# Reshaping a minibinder for a DUF4375 protein

The binder covers a mostly helical surface of a DUF4375 domain-containing protein from a Chloroflexota bacterium. Aromatic and other nonpolar side chains lie there among charged and polar ones, with loop residues alongside. The binder is a 72-residue minibinder that starts out making most of its contacts through helix 4.

Target sequence: MVYFALIPRVAGTVDEQYATTKSWTKGLQMLWATQLVDDEVNNGGFNQYFFNRSGQWAMEAIEGFRLIGVIERAEIVKAAVDQFFADAPTLRRYYQEHTLESFSESYKHTQLDRLDKRWYAAPNFHLARTEYIRRHPDEFTLPPPR

Starting binder sequence: MVNLSPEEIAERVKENPQKFVKEVDEELKKEGLTEEEREAVFQEIADILKARGEDFLAKKLKLAIFNYYARR

Folding the sequences together gives this model.
């Protein structure tokens, strides 16, 4: 099943969406979380990932990459979480303001860019994820619509 | 500090850390704690999990704490 088929299954507030995904199989949680971090980081880096509510799945992304044997990607996300915690006291007010201006300014107050560079340089993980899906078809039955 | 055993904390945070933070924060507000005081309680809870060797779970909680207070 394709990640895009999961999007309409997660409705409501971000807290409701997170709770919904926690009820899923480990395979679906992996698919959701690994795709979400890849989309966000490729678009605007780890700062965007954490600035957006997508960052609340960061720990599930680590678990997901470990599940499919993509250890380097798991290590990058783990390092990004650790760096985010180090930057968080400075980032908090920009994240609370949550405007285009505060988002742009927040990039000046984080050390996450080196993790972005590691992300962009890391080998493609698509084949490893596809192989996991092929080996575990029972984990990828779509959940009922919300 | 709210009367929670370390085992209960670990179980609730593993199930849904964001729900845990919301529920505990509501209880602490009823006790009259300021936002700074409530955040300090949550950091202490994260430290308890880390001291028990639950480092991954402590990170789940810390992320939920930030998201709860930075996004409200």
């Amino acid at each position: 099943m394709v990640y895009f088929a999961l999007i309409p299954r997660v409705a409501g507030t971000v807290d409701e969406q997170y709770a919904t995904t926690k009820s899923w199989t480990k395979g679906l949680q992996m698919l959701w979380a690994t795709q979400l971090v890849d989309d966000e980081v490729n678009n605007g880096g780890f700062n965007q990932y954490f600035f957006n509510r997508s960052g609340q799945w960061a720990m599930e992304a680590i678990e997901g990459f470990r599940l499919i044997g993509v250890i380097e990607r798991a290590e990058i996300v783990k390092a990004a979480v650790d760096q985010f915690f180090a930057d968080a006291p400075t980032l908090r007010r920009y994240y609370q303001e949550h405007t285009l201006e505060s988002f742009s300014e927040s990039y000046k107050h984080t050390q996450l860019d080196r993790l972005d560079k590691r992300w962009y340089a890391a080998p493609n993980f698509h084949l490893a994820r596809t192989e996991y899906i092929r080996r575990h078809p029972d984990e990828f039955t779509l959940p009922p619509p919300r | 500090m709210v009367n929670l055993s370390p085992e209960e904390i670990a179980e609730r945070v593993k199930e849904n850390p964001q729900k845990f933070v919301k529920e505990v924060d509501e209880e602490l507000k009823k006790e009259g704690l300021t936002e700074e005081e409530r955040e300090a309680v949550f950091q202490e809870i994260a430290d308890i999990l880390k001291a028990r060797g639950e480092d991954f779970l402590a990170k789940k909680l810390k992320l939920a704490i930030f998201n709860y207070y930075a996004r409200r």

Every structure described here, and every gain, loss or tie, is computed rather than measured. Each round mutates the working design, meaning the best binder so far. Mutations always belong to the binder, and target residues are marked as such.

## Round 1

Binder Y69, on helix 4, hydrogen-bonds through its backbone to target Q96. Binder R71, in the tail, bonds to the backbone of target F50 and F51 and lies against R53. Will Y69Q and R71Y let the binder engage the target more strongly?

No, less strongly, by prediction. Y71 keeps the backbone bonds and Q69 bonds to target R92, but binder E35 loses its salt bridge to that arginine, which may contribute.

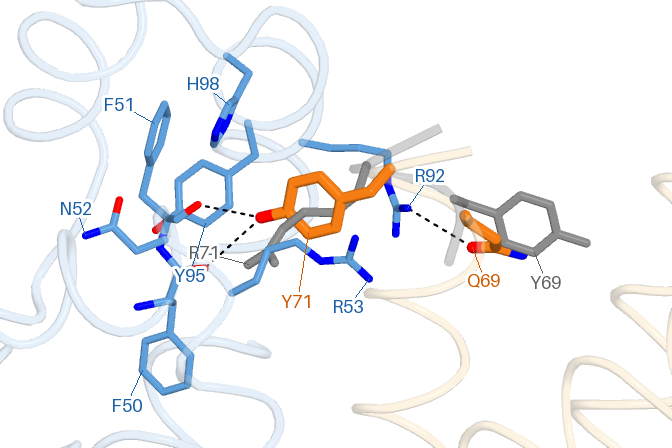
R71Y and Y69Q near target F50, F51, R53 and R92, with old side chains gray, new ones orange and target residues blue. Each close-up shows one of several predicted models, with close polar atoms joined by dashes; some don't hold up in repeat predictions, and the text doesn't count them.

## Round 2

Binder P17 (helix 2) rests on target Y18, E35 (helix 3) pairs with target R92, and K62 (helix 4) leans on target F85. Do P17I, E35Q and K62Y render the binder less effective?

Yes, far less effective in the prediction. No reliable bound arrangement emerges, so contacts cannot explain the loss.

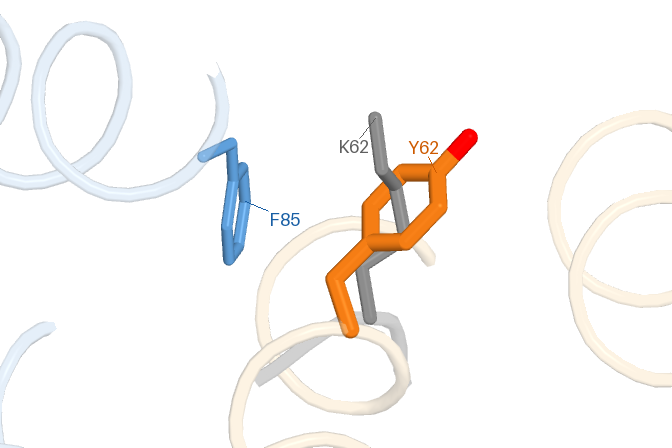
K62Y beside target F85.

## Round 3

Binder Q18 (helix 2) touches target Y18 and Q56, A70 (helix 4) grazes target R92, Y95 and Q96, and R71 sits near the likewise positive target R53. Does binding get worse or better with Q18Y, A70V and R71N?

Better, the prediction says, and this becomes the working design. Binder Y18 adds a hydrogen bond to the backbone of target Q56, V70 settles against target Y95 and Q96, and N71 meets target R53 without charge repulsion. Any of these could help.

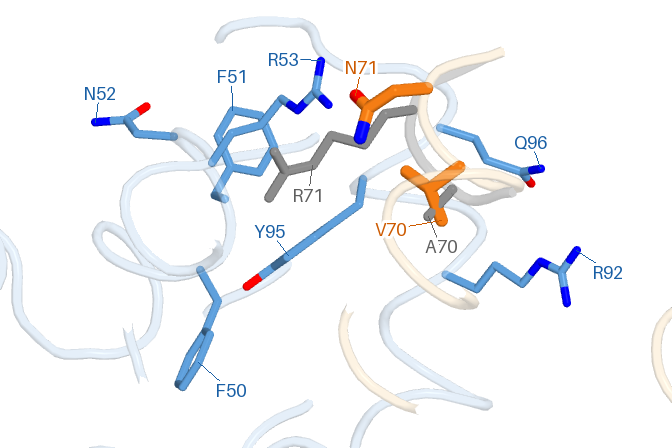
R71N and A70V near target R53, Y95 and Q96.

## Round 4

Binder K62 touches target F85, F66 (helix 4) nestles among target F84, A88, R92 and Y95, and Y69 skims target R92 and Q96. How would you describe the impact of K62I, F66D and Y69L?

Strongly negative, as computed, with no trustworthy placement of the binder. A plausible cause is the aspartate, since a charge is costly to bury in a largely nonpolar site.

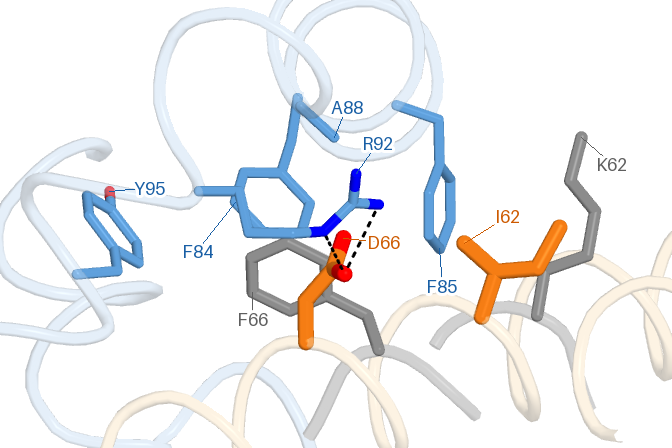
F66D and K62I near target F84, F85, A88, R92 and Y95.

## Round 5

On helix 4, K59 forms a salt bridge with target D82, and K60 pairs with target E60 and E63 near the positive K22. Binder F66 lies between target F84 and Y95. Will K59R, K60H and F66W make the binder engage more strongly?

Yes, predicted binding is stronger, and all three are kept. R59 retains the bridge and reaches target V81, H60 trades the lysine's charge interactions for a hydrogen bond to target Y18, and W66 extends to target L91. The larger ring may fill this site better, though its share cannot be separated.

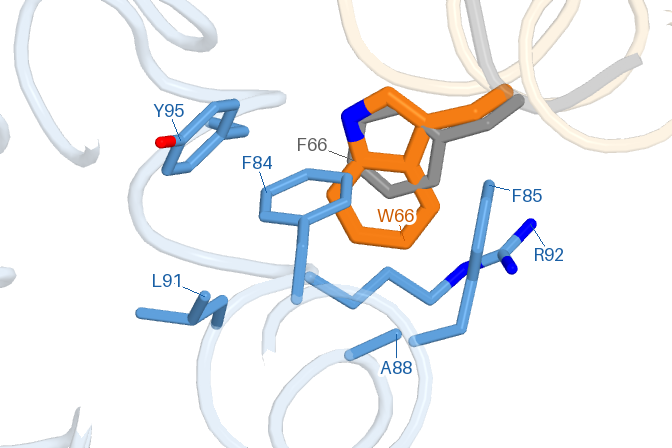
F66W among target F84, A88, L91, R92 and Y95.

## Round 6

Binder K14 (helix 1) hardly reaches target K22, and K62 rests on target F85. Do K14R and K62M make the binder less effective?

No, it is predicted to be about equally effective, and the working design stays. R14 remains peripheral and M62 still meets target F85, suggesting that this contact relies on a long side chain more than on charge.

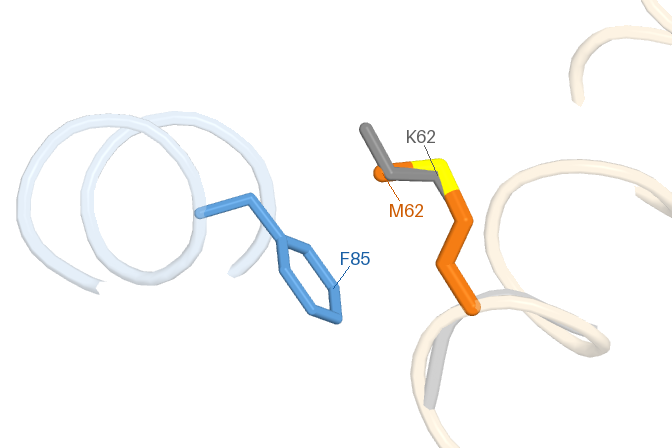
K62M beside target F85.

## Round 7

Binder Y18 bonds to the backbone of target Q56, and L63 (helix 4) sits against target F50, M59 and F85. Is binding worse or better with Y18F and L63N?

Much worse, as modelled. F18 keeps its packing but has no hydroxyl for the bond. N63 bonds to the backbone of target G55 while losing target F50 and M59, probably a poor exchange on a nonpolar patch.

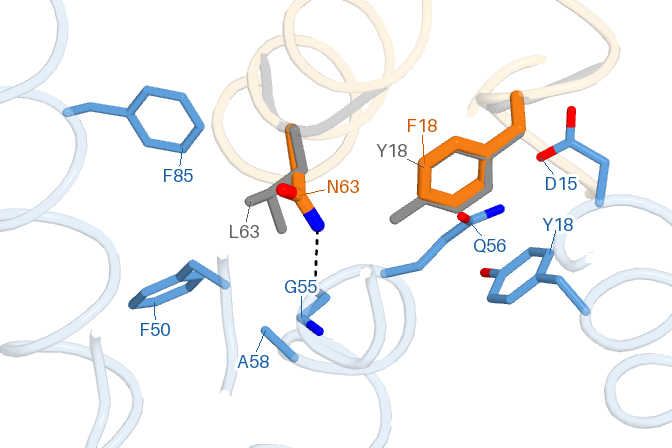
L63N and Y18F near target Y18, F50, G55, Q56 and F85.

## Round 8

Binder F56 (helix 4) covers target M59, I62 and E63, L63 contacts target F50, M59 and F85, and Y69 brushes target Q96. What impact do F56L, L63D and Y69H have?

A strongly negative one is predicted. D63 keeps only target F85, L56 shifts to target M59 and K78, and H69 stays marginal. A carboxylate in nonpolar surroundings is a likely contributor.

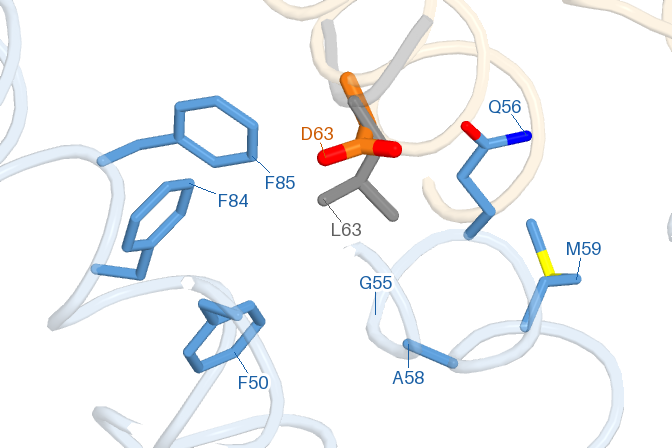
L63D near target F50, M59 and F85.

## Round 9

Binder Y69 only brushes target Q96. Binder N71 now bonds to target H98 and the backbone of target F50 and F51, and touches target Y95. Will Y69L and N71S strengthen engagement?

No, it is expected to weaken. L69 gains a backbone bond to target Q96, but S71 merely grazes target R53. Serine is probably too short to reproduce the asparagine's hydrogen bonds.

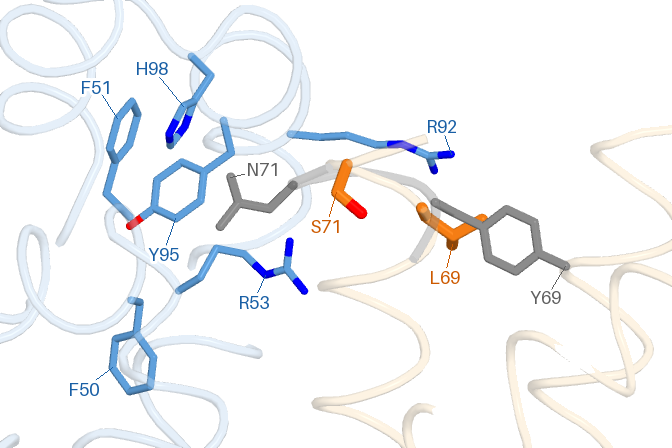
N71S and Y69L near target F50, F51, Y95 and H98.

## Round 10

Binder Y18 lies on target Y18 and Q56, W66 fills the site around target L91, and V70 touches target R92 and Q96. Do Y18N, W66F and V70Q leave the binder less effective?

Yes, far less, by computation, and no dependable complex is available to explain why. Earlier designs accommodated F66, which casts suspicion on the polar replacements or the combination.

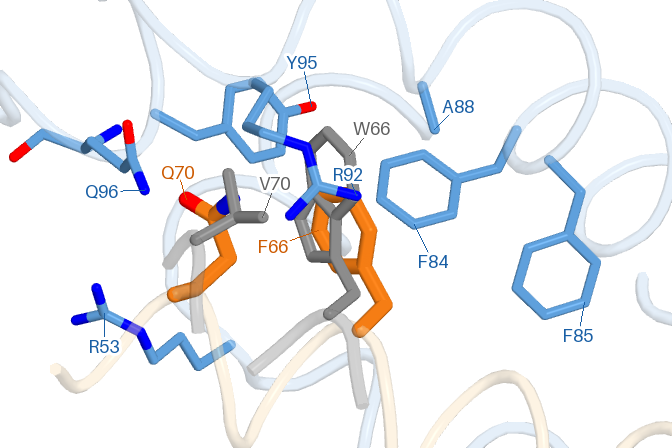
W66F and V70Q near target F84, R92, Y95 and Q96.

## Round 11

Binder Y18 bonds to the backbone of target Q56, F56 covers target M59, I62 and E63, and Y69 skims target Q96. Do Y18Q, F56N and Y69T make binding worse or better?

Worse, according to the prediction. Q18 bonds to target Q56 but no longer to its backbone, N56 retains only target M59, and T69 remains marginal. Losing the broad rings at 18 and 56 may be the cost.

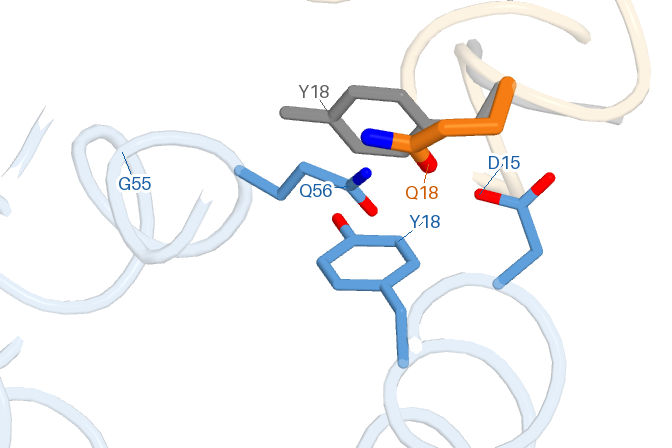
Y18Q near target Y18 and Q56.

## Round 12

Binder F56 rests on target M59, I62 and E63, K62 on target F85, and V70 on target R92 and Q96. How would you describe the effect of F56R, K62V and V70N?

Negative, as computed. R56 gains a salt bridge to target E63, V62 keeps target F85, and N70 hydrogen-bonds to target Q96. Losses elsewhere may outweigh these bonds: binder E39 parts from target R92, and L63 from target F50 and M59.

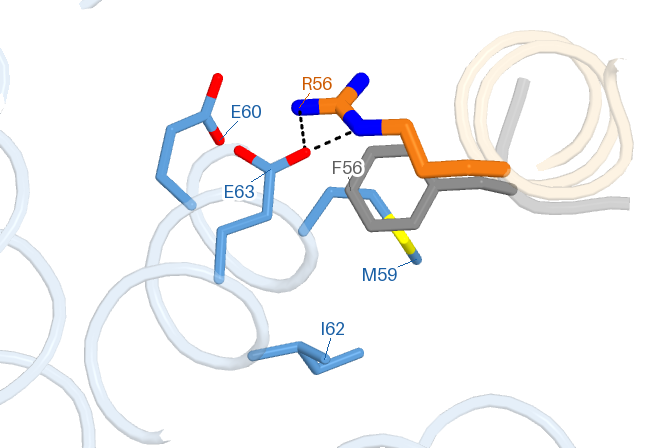
F56R near target M59, I62 and E63.

## Round 13

Binder Y18 bonds to target Q56, E39 (helix 3) pairs with target R92, and N71 bonds to target F50, F51 and H98. Will Y18A, E39F and N71E let the binder hold on more strongly?

No, the predicted hold is far weaker. A18 touches only target Y18, F39 finds no lasting partner, and E71 simply rests on target R53. Removing polar links at separate sites probably compounds the damage.

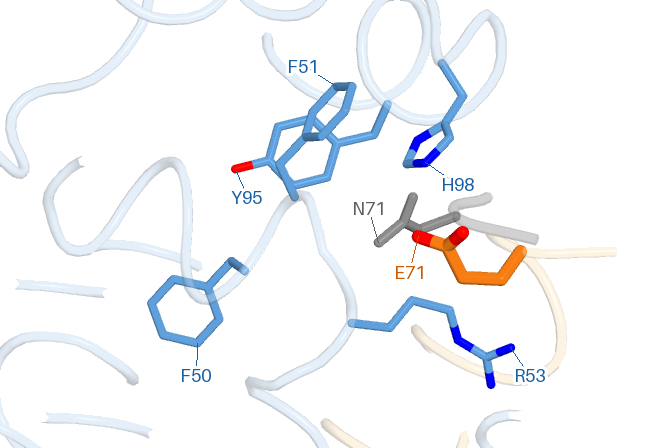
N71E near target F50, F51, R53 and H98.

## Round 14

Binder F56 covers target M59, I62 and E63, R59 pairs with target D82 beside the positive K78, and Y69 grazes target Q96. Do F56Y, R59Y and Y69L render the binder less effective?

No, it is modelled as about equally effective, and the mutations are not kept. Y59 hydrogen-bonds to target D82 and adds target F85, L69 reaches target R92 and Q96, and Y56 keeps only target M59. Gains and losses appear to cancel.

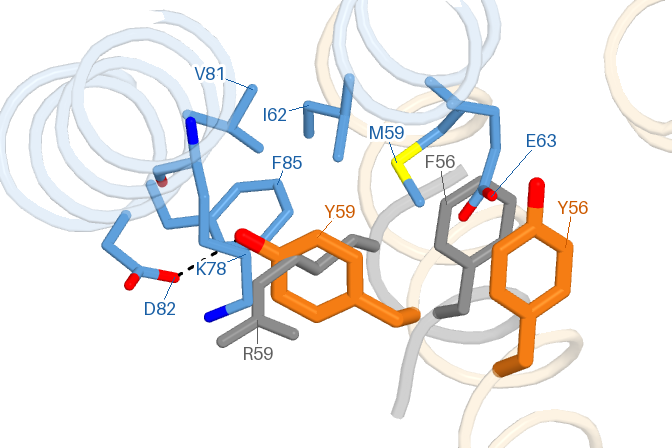
R59Y and F56Y near target M59, K78, D82 and F85.

## Round 15

Binder Y18 contacts target Y18 and Q56, R59 pairs with target D82, and K62 leans on target F85. Does binding get worse or better with Y18A, R59Y and K62A?

Far worse, by prediction. A18 nearly loses touch with the target, while Y59 bonds to target D82 and A62 still meets target F85. Since Y59 was tolerated in round 14, the alanines are the likelier cause.

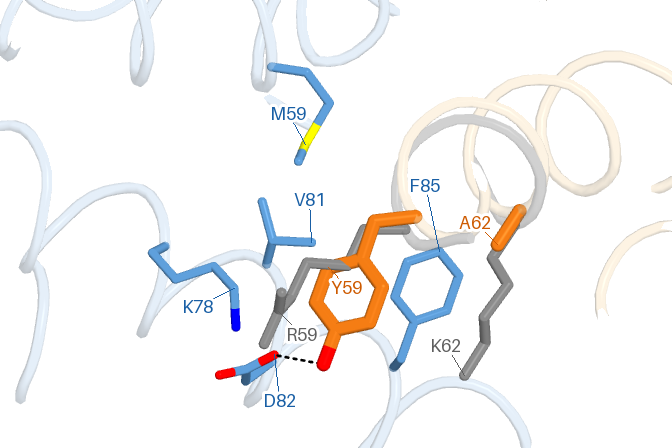
R59Y and K62A near target M59, V81, D82 and F85.

## Round 16

Binder Q43 (helix 3) has no consistent target contact, and L63 touches target F50, M59 and F85. What is the impact of Q43W and L63I?

Positive, as predicted, and both enter the working design. W43 reaches target F85, as W66 now does, and I63 contacts target M59, V81 and F85. Fuller enclosure of that phenylalanine may explain the gain, along with new backbone bonds from binder N71 and R72 to target R53.

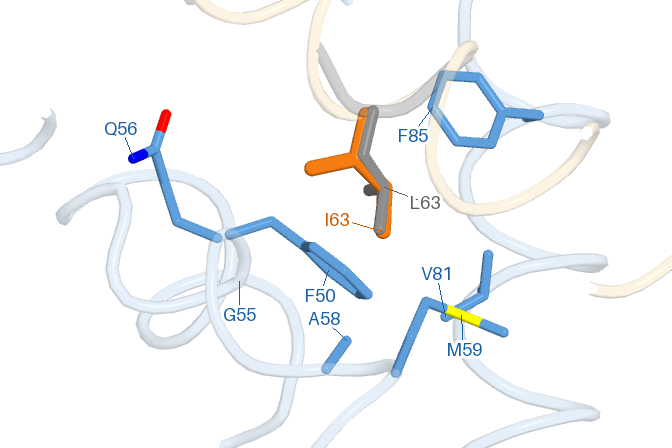
L63I near target M59, V81 and F85.

## Round 17

Binder K62 touches target F85, I63 contacts target M59, V81 and F85, and N71 bonds to target F50, F51, R53 and H98. Will K62Y, I63V and N71Y let the binder engage more strongly?

No, less strongly, as computed. Y62 keeps target F85, but V63 loses target M59 and V81, and Y71 hydrogen-bonds only to target F50. Thinner packing and a looser tail are both plausible causes.

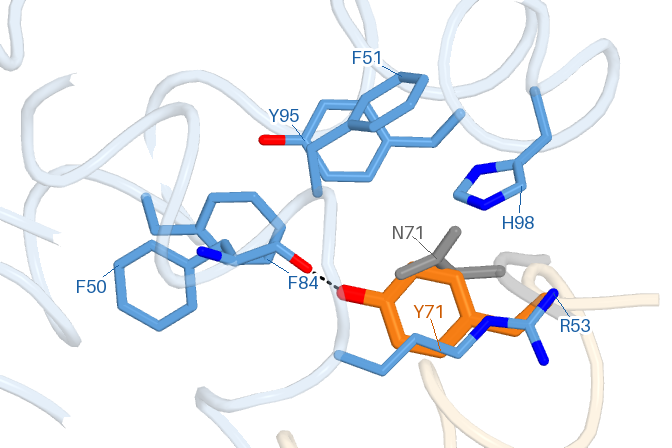
N71Y near target F50, F51, R53, Y95 and H98.

## What this target wants

The best design comes from round 16 and carries Q18Y, Q43W, K59R, K60H, L63I, F66W, A70V and R71N. It is predicted to bind far better than the starting design, with a confidently modelled interface.

Final binder sequence: MVNLSPEEIAERVKENPYKFVKEVDEELKKEGLTEEEREAVFWEIADILKARGEDFLARHLKIAIWNYYVNR

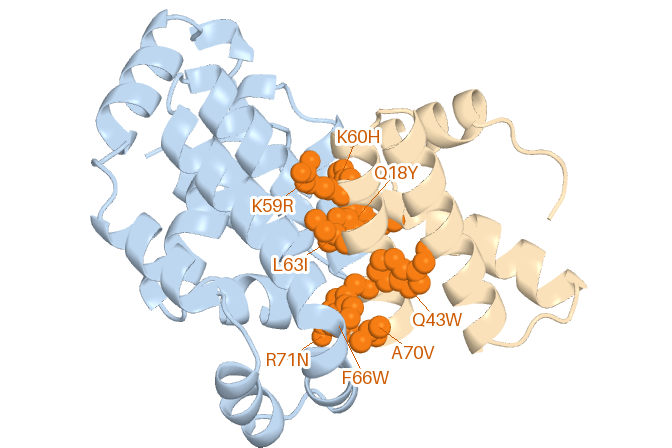
The final complex, with the target pale blue, the binder pale orange and side chains that differ from the start as orange spheres.

Mutations always came in groups, so preferences at single positions are inferences. The predictions favor a nonpolar center on the binder: tryptophan at 66 against target F84, L91 and Y95, isoleucine at 63 against target M59, V81 and F85, and tryptophan at 43 beside target F85. An aromatic ring at 56 and a long, flexible lysine or methionine at 62 complete it.

Around that center, they favor tyrosine at 18 and asparagine at 71, both hydrogen-bonding to the target's backbone. They also favor glutamate at 39 for target R92, valine at 70 near target Q96, and arginine at 59, or possibly tyrosine, for target D82.

The predictions argue against acidic or polar residues at 63, aspartate at 66, and replacing binder Y18 or N71. They also suggest that a new salt bridge or hydrogen bond is a poor bargain on this surface when it costs nonpolar packing.